# Substitutions in an antibody Fv against the Tol-pal system-associated acyl-CoA thioesterase

The surface covered by the binder comprised the target's N-terminal strand, the end of a helix with the loop that follows it, and part of a helix near the C-terminus. The target was the Tol-pal system-associated acyl-CoA thioesterase from Pseudomonadota, and the binder was an antibody Fv. All structures and effects on binding described here came from a structure prediction model, and none was measured at the bench.

Target sequence: MLEYKLPIRVYIEDTDAGGIVYYVNYLKYFERARTELIRSMGVDKTAVMEDGSVFVVTSASIDYLLPARLDDEIVARATVIDAGGASIVFEQAVSRGDEILARGKVTAALTDGQTGRPKRMPVALRSALKAAVNSSEVTDDR

Starting design: VH: QVQLQESGPGLVKPSQTLSLTCSFSGFSSSVSANGAGWIRQPSGKGLEWLAHILVLDGKKYNPSLKSRLTISKDTSKNQVSLKITSVTAADTAVYFCAHVRLGNLGIDYWGQGTLVTVSS VL: DIQMTQSTSSLSASVGDRVTITCRASQSIGIGLNWYQQKPGKAVKLLIYYADDLQSGVPSRFSGSGSGTDYTLTISSLQQEDFATYFCQQDYNQTFTFGQGTKLEIK

In silico complex, binder last:
Amino acid sequence: MLEYKLPIRVYIEDTDAGGIVYYVNYLKYFERARTELIRSMGVDKTAVMEDGSVFVVTSASIDYLLPARLDDEIVARATVIDAGGASIVFEQAVSRGDEILARGKVTAALTDGQTGRPKRMPVALRSALKAAVNSSEVTDDR
Amino acid sequence: QVQLQESGPGLVKPSQTLSLTCSFSGFSSSVSANGAGWIRQPSGKGLEWLAHILVLDGKKYNPSLKSRLTISKDTSKNQVSLKITSVTAADTAVYFCAHVRLGNLGIDYWGQGTLVTVSS
Amino acid sequence: DIQMTQSTSSLSASVGDRVTITCRASQSIGIGLNWYQQKPGKAVKLLIYYADDLQSGVPSRFSGSGSGTDYTLTISSLQQEDFATYFCQQDYNQTFTFGQGTKLEIK
Repeated sequence: MLEYKLPIRVYIEDTDAGGIVYYVNYLKYFERARTELIRSMGVDKTAVMEDGSVFVVTSASIDYLLPARLDDEIVARATVIDAGGASIVFEQAVSRGDEILARGKVTAALTDGQTGRPKRMPVALRSALKAAVNSSEVTDDR
Repeated sequence: QVQLQESGPGLVKPSQTLSLTCSFSGFSSSVSANGAGWIRQPSGKGLEWLAHILVLDGKKYNPSLKSRLTISKDTSKNQVSLKITSVTAADTAVYFCAHVRLGNLGIDYWGQGTLVTVSS
Repeated sequence: DIQMTQSTSSLSASVGDRVTITCRASQSIGIGLNWYQQKPGKAVKLLIYYADDLQSGVPSRFSGSGSGTDYTLTISSLQQEDFATYFCQQDYNQTFTFGQGTKLEIK
């Protein structure tokens, strides 16, 4: 299983007047977790491959289950559940302890930074992603 | 079954370059798709991380030793190597090869270690 | 540079005891903390990652806790095979710094 967990402190800038996190900020937390996952695979520059290619979100879905509040200690998660020649599908969540506050799926595609066209992932990256997905005892692909 | 096997010189004279090699076996993919690292342990002392090299060939080095360290992969031999230049007696230790987990960065498989002694 | 301190170098205990081993970081590392077990003649074993996640195949009597700067490894009921040296390790900033180790000895 290929997963990254990012601890986050909720700051006042993330919250509305009622002291809860604005719904769009959960997508920012998801993005940070994906960025750190890619970095953990050996990319020196965040979200930008050595050749200038970038991962671009092509779709995202999110369900909001419970609110995060000012000063909460939360964890943003990104788990790779599928990978194609140019795309990665992430299952993502934000939790506070054992509580799931938000969850969703995000698809990102590797693209040429100049043209925006899809590009094939490097062989080493595709192999690592496929091995992690195929060997996963934790996928719920029933 | 997964195995990491260190190979090293045993004895190295001061000021020489120490070269270590680690062979990967039992993994479902080649060393090119796996993270690898090196840790050492002087006799009776704690563990000291030296370097790791990841799937996309990103390298990280212990900052206190960075000028003396070089880590590399040899995909044709399914090996990871470490070089330490200008060795002294302080480099005498057991050297462990390690598999560095993707995402979680924990070290889930360790070799048994190889002793390297730096002595005149 | 992030320093990891295990203030107790040696700890004596009996089978069945509840044992707690502590680790302190020189700065906040969030949940970027792993625990390892080292026995003579055996490969080092990962026990806990992300401060409190149990590695597959590790007995449930092992647990981790903590965030920020203070972390603990707990063995709820010590078994004969648990006498070993235990190391904490940070991976917060993509470097690995180990604590000095705590040797758990039979009383």

Binder residues carry the prefix H: (heavy chain) or L: (light chain), whereas target residues have none. Numbering is sequential along each chain. Each step was built on and compared with the current lead, the best design up to that point.

## Step 1: H:L56H/L:I31S

H:L56H/L:I31S, in CDR-H2 and CDR-L1, underperformed the starting design in silico. Both substitutions exchanged an aliphatic side chain for a more polar one. Neither design could be placed reliably on the target, so contacts offered no explanation.

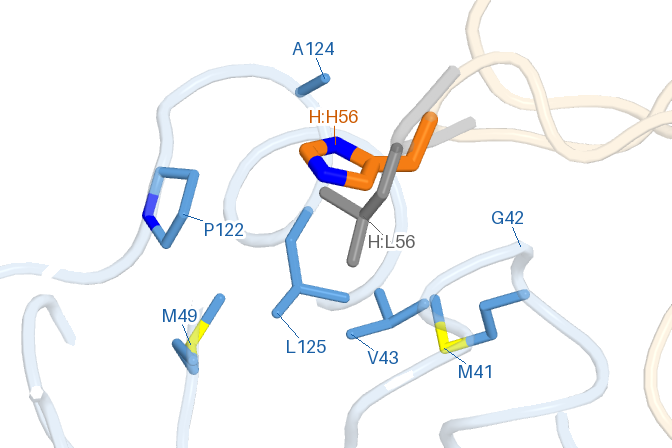
H:L56H, with the old side chain in gray, the new one in orange and target residues, including M41, V43 and L125, in blue. Only one of the repeated predictions is pictured each time, with dashes for its possible hydrogen bonds; some don't hold up in repeat predictions, and the text doesn't count them.

## Step 2: H:S32Y

H:S32Y made the Fv less likely to bind, by the model. A small CDR-H1 side chain became a bulky aromatic one, but the binding mode remained uncertain, as did the cause of the decline.

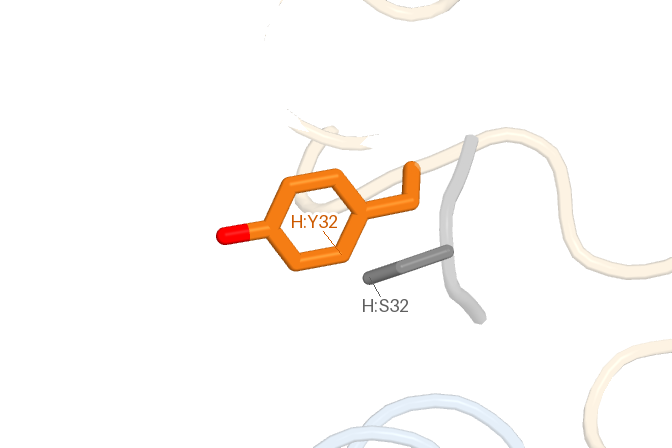
H:S32Y, with the earlier binder superimposed on the new pose and no target residue near enough to show.

## Step 3: H:A33D/L:Q94W

The pair H:A33D/L:Q94W underperformed in silico. It added a negative charge to CDR-H1 and a large indole to CDR-L3. Without a dependable complex, neither could be linked to a contact.

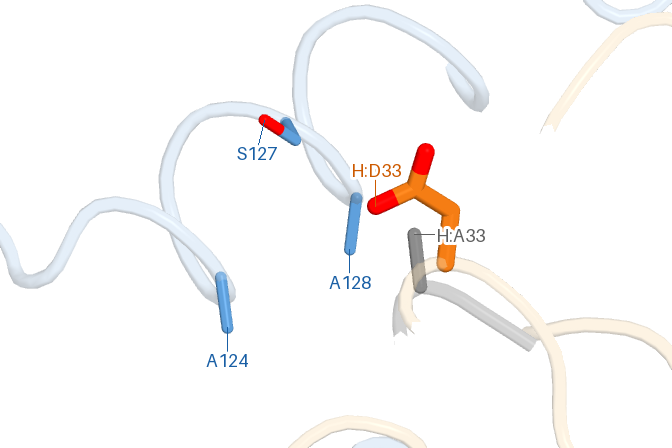
H:A33D beside target residues A124, S127 and A128.

## Step 4: H:V55F/L:Y50L

With H:V55F/L:Y50L, the model judged binding less likely. CDR-H2 gained an aromatic ring while CDR-L2 lost one, and the position of the Fv was still too uncertain to interpret.

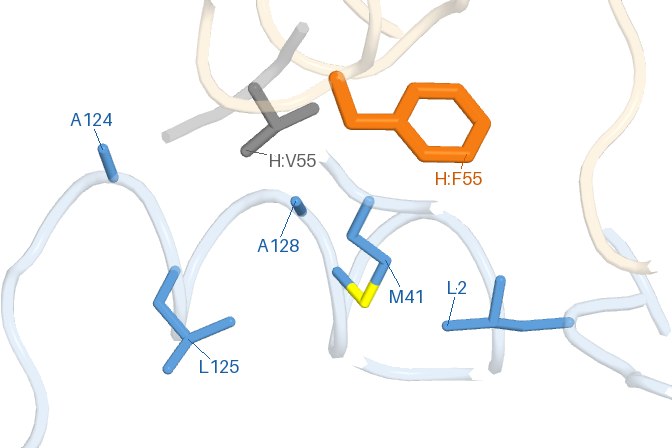
H:V55F with target residues L2, M41, L125 and A128.

## Step 5: H:L54R

H:L54R underperformed in silico, leaving the starting design as the current lead. Replacing a hydrophobic CDR-H2 residue with a long, positively charged one produced no well-defined complex from which to infer a reason.

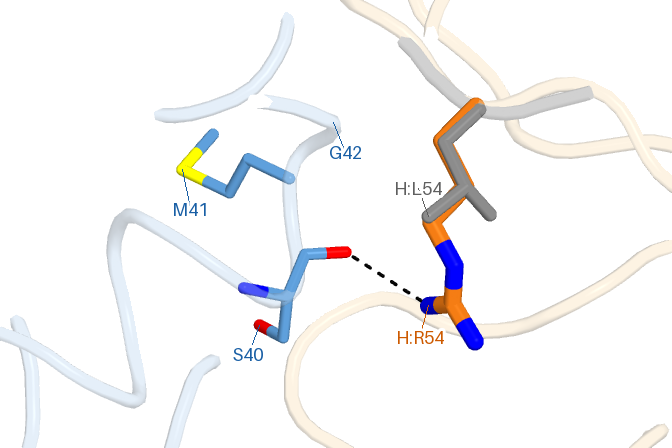
H:L54R near target residues S40, M41 and G42.

## Step 6: H:L102S

H:L102S, in CDR-H3, outperformed the starting design in silico by a wide margin and became the current lead. The Fv now adopted a well-defined pose in which H:S102 rested against M41. Leucine may have been too bulky to let the loop approach the end of the target helix, although its own contacts were unknown.

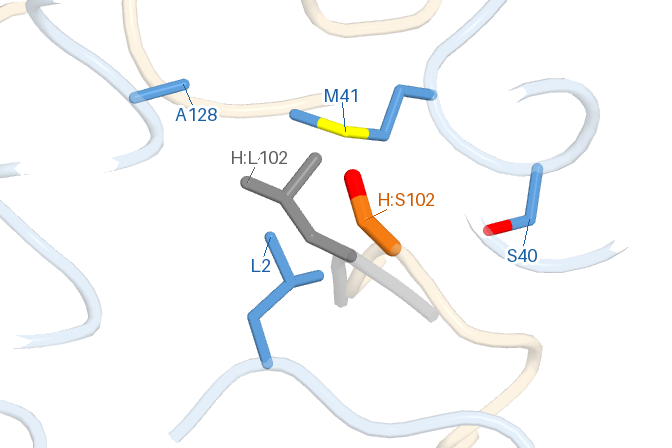
H:L102S with target residues L2, S40, M41 and A128.

## Step 7: H:G103A/L:I31V

Adding H:G103A/L:I31V made the design far more likely to bind, by the model, and both substitutions were carried forward. In CDR-H3, H:G103 had hydrogen-bonded to S40 through its backbone. H:A103 formed a backbone-to-backbone hydrogen bond with S40 and also packed against it. Its neighbours H:S102 and H:N104 came into contact with S40 as well, and H:N104 gained a hydrogen bond to the E3 backbone.

In CDR-L1, L:I31 had lain against K5 and P7, whereas the shorter valine only grazed P7. This pattern suggested that the benefit came from alanine, which restricts a loop more than glycine does, but neither substitution was tested alone.

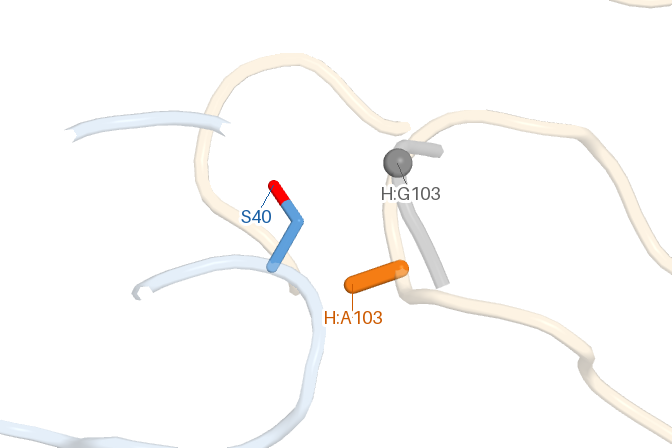
H:G103A beside target residue S40, with the earlier binder superimposed on the new pose.

## Step 8: H:N104Y

H:N104Y greatly underperformed the current lead in silico. Tyrosine kept this CDR-H3 position in contact with Y4 and S40 but lacked asparagine's hydrogen bond to the E3 backbone. Elsewhere, H:R101 reached M1, while H:S102 parted from M41 and L:Q94 from R39. The large ring may have been accommodated only by shifting other parts of the interface.

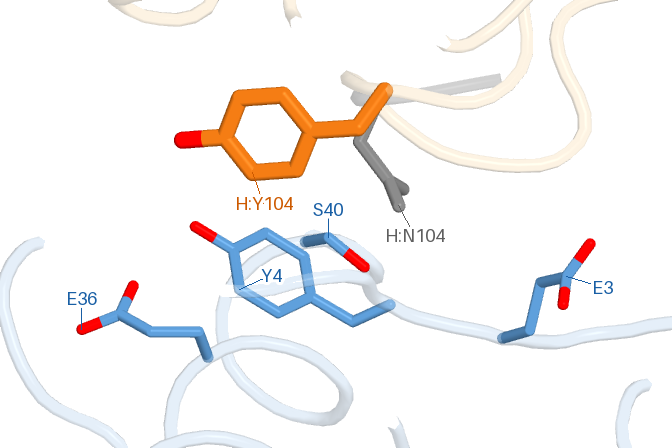
H:N104Y among target residues E3, Y4, E36 and S40.

## Step 9: H:A33D/H:L56V

By the model, H:A33D/H:L56V was far less likely to bind than the current lead. H:A33 had touched S127, and H:L56 had made a backbone hydrogen bond with M41 while nestling among M41, G42, V43, M49 and L125. The variant could no longer be placed with confidence.

Valine may have been too short for that hydrophobic patch, or aspartate costly to bury against the helix. H:A33D had also appeared in step 3, but never alone, so its share of the loss was unresolved.

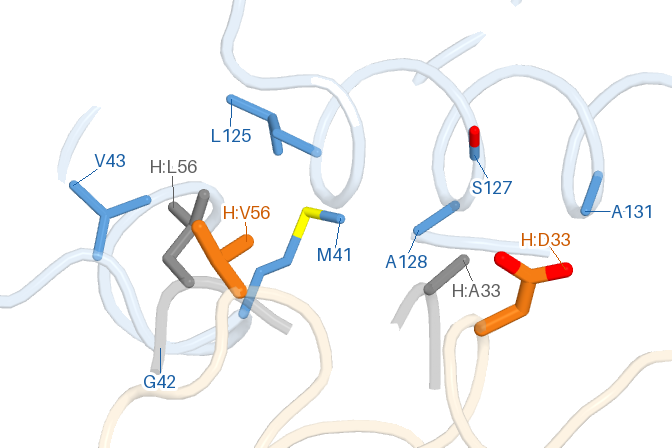
H:L56V and H:A33D with target residues including M41, V43, L125 and S127.

## Step 10: H:K59A/H:A103N

H:K59A/H:A103N underperformed severely in silico, and its binding mode was uncertain. H:K59 in CDR-H2 had only brushed D44, whereas H:A103 had been held against S40 by packing and a backbone hydrogen bond. Crowding by the larger, polar asparagine was therefore a plausible cause, though removal of the lysine charge could also have mattered.

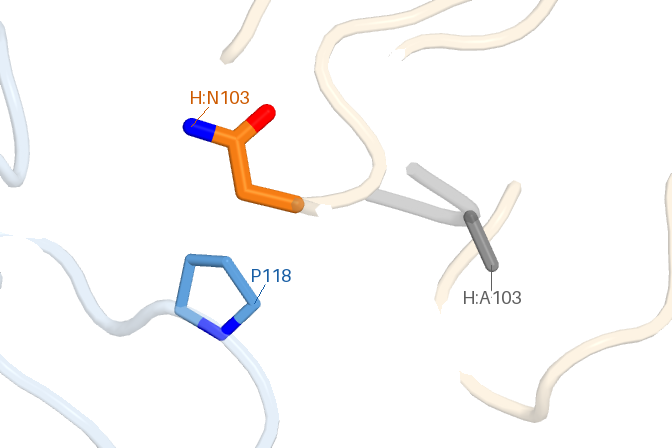
H:A103N near target residue P118, with the earlier binder superimposed on the new pose.

## Step 11: L:Y49F/L:Y50F

The model rated L:Y49F/L:Y50F much less likely to bind, and the step 7 design remained the current lead. The framework residue L:Y49 had made only marginal contact with E3. L:Y50, in CDR-L2, had packed against Y4 and K5 and hydrogen-bonded to the K5 backbone.

Although each substitution removed only a hydroxyl group, the variant had no reliable orientation on the target. Loss of the bond to K5 was a reasonable explanation, but the two tyrosines were not examined separately.

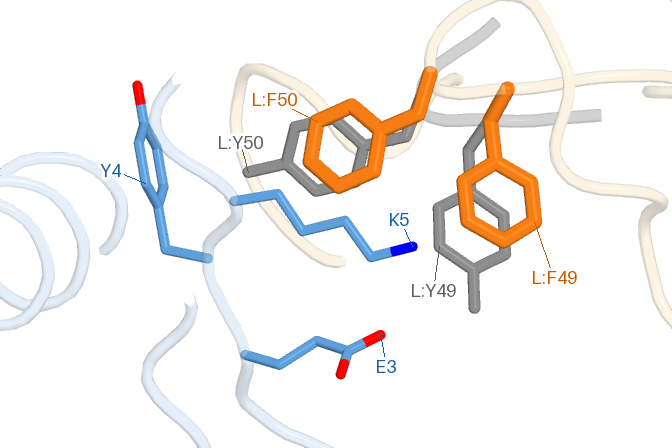
L:Y49F and L:Y50F alongside target residues E3, Y4 and K5.

## Step 12: L:V31I/L:G32F

L:V31I/L:G32F outperformed the current lead in silico and replaced it. Restoring isoleucine recovered the packing against K5 and P7 that valine had largely given up. Next to it in CDR-L1, L:G32 had made no consistent contact, whereas L:F32 lay against Y4 and P7, whose rings are good partners for an aromatic side chain.

L:Q94 also gained a hydrogen bond to the R39 backbone. In exchange, H:S102 lost M41, and H:N104 lost both S40 and its bond to E3. Fuller coverage of the N-terminal strand apparently outweighed these losses, although the gain could not be assigned to either substitution alone.

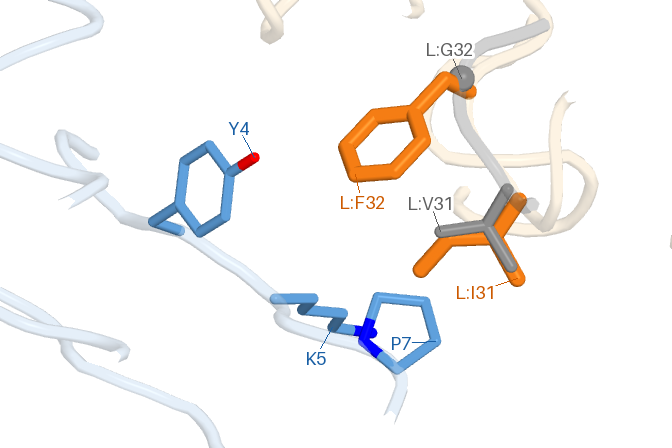
L:V31I and L:G32F with target residues Y4, K5 and P7.

## Step 13: H:N104F

H:N104F left the Fv far less likely to bind, by the model. Asparagine had packed against Y4, and phenylalanine touched both Y4 and S40. L:Y50 gained a hydrogen bond to the E3 backbone, but L:Q94 lost its bond to R39.

Because H:N104 no longer bonded to E3 in the current lead, loss of that bond could not explain both this result and step 8. The shared features were an aromatic ring at this position and a loosened link to R39, suggesting that added bulk disturbed the seating of the Fv.

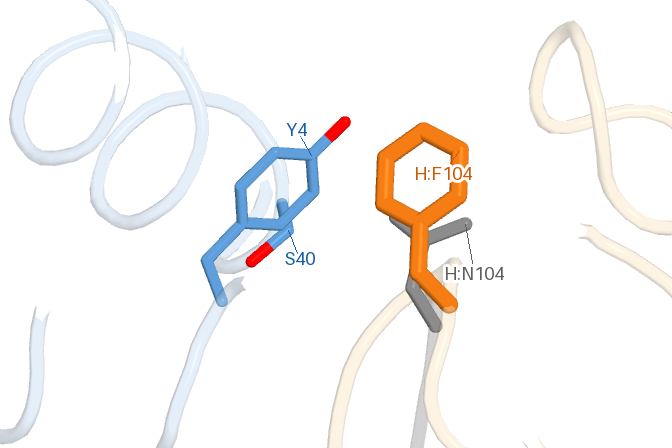
H:N104F with target residues Y4 and S40.

## Step 14: L:I31W

In silico, L:I31W underperformed the current lead by a large margin. Tryptophan retained the contact with P7 and reached V75, but it gave up K5, and the hydrogen bond from L:Q94 to R39 again disappeared. The indole was probably too large to sit along the strand as isoleucine had.

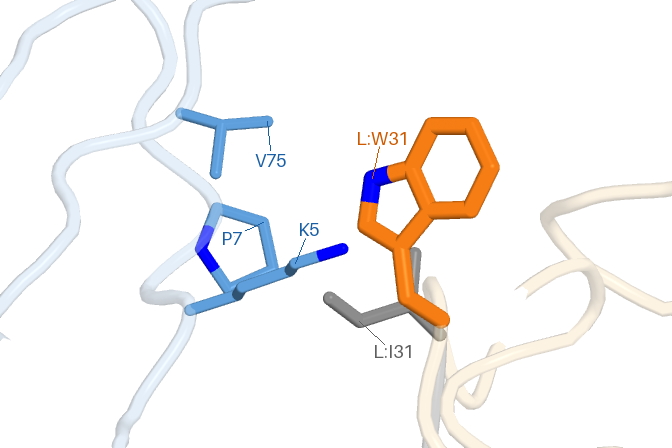
L:I31W near target residues K5, P7 and V75.

## The final design

The best design overall was that of step 12, which far outperformed the starting design in silico. It carried H:L102S/H:G103A/L:G32F, with L:I31 returned to its starting identity, and its interface was predicted with confidence.

Final design: VH: QVQLQESGPGLVKPSQTLSLTCSFSGFSSSVSANGAGWIRQPSGKGLEWLAHILVLDGKKYNPSLKSRLTISKDTSKNQVSLKITSVTAADTAVYFCAHVRSANLGIDYWGQGTLVTVSS VL: DIQMTQSTSSLSASVGDRVTITCRASQSIGIFLNWYQQKPGKAVKLLIYYADDLQSGVPSRFSGSGSGTDYTLTISSLQQEDFATYFCQQDYNQTFTFGQGTKLEIK

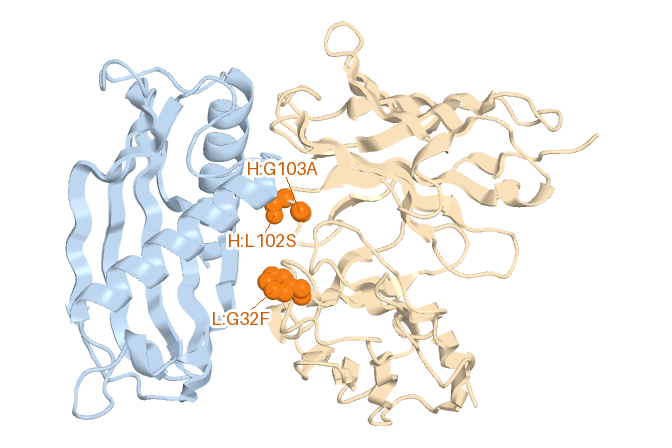
The final complex, with the target in pale blue, the binder in pale orange and side chains that differ from the start as orange spheres.

## What the target wanted from a binder

The predictions favored close backbone pairing at the end of the target helix, with H:A103 bonded to S40, H:V55 and H:L56 to M41, and H:G58 to G42. Small residues suited CDR-H3 here, most clearly serine at H:102 and probably alanine at H:103. Aliphatic side chains at H:54 to H:56 covered the patch around M41, V43, L125 and A128. Around this core, H:A33 touched S127, H:K60 formed a salt bridge with D44, and L:Q94 bonded to the R39 backbone.

Along the N-terminal strand, the model preferred isoleucine at L:31 combined with phenylalanine at L:32, and a tyrosine at L:50 able to bond to the K5 backbone. H:L105 covered L2, and H:N104 met Y4. L:D53 formed a salt bridge with K5, despite lying near the like charge of E3.

The predictions disfavored leucine at H:102, aromatic rings at H:104 and tryptophan at L:31. Paired substitutions argued, less specifically, against aspartate at H:33, valine at H:56, asparagine at H:103 and removal of the hydroxyls from L:Y49 and L:Y50. Overall, the model favored filling unused space beside Y4 and P7 while keeping CDR-H3 compact where it met the helix.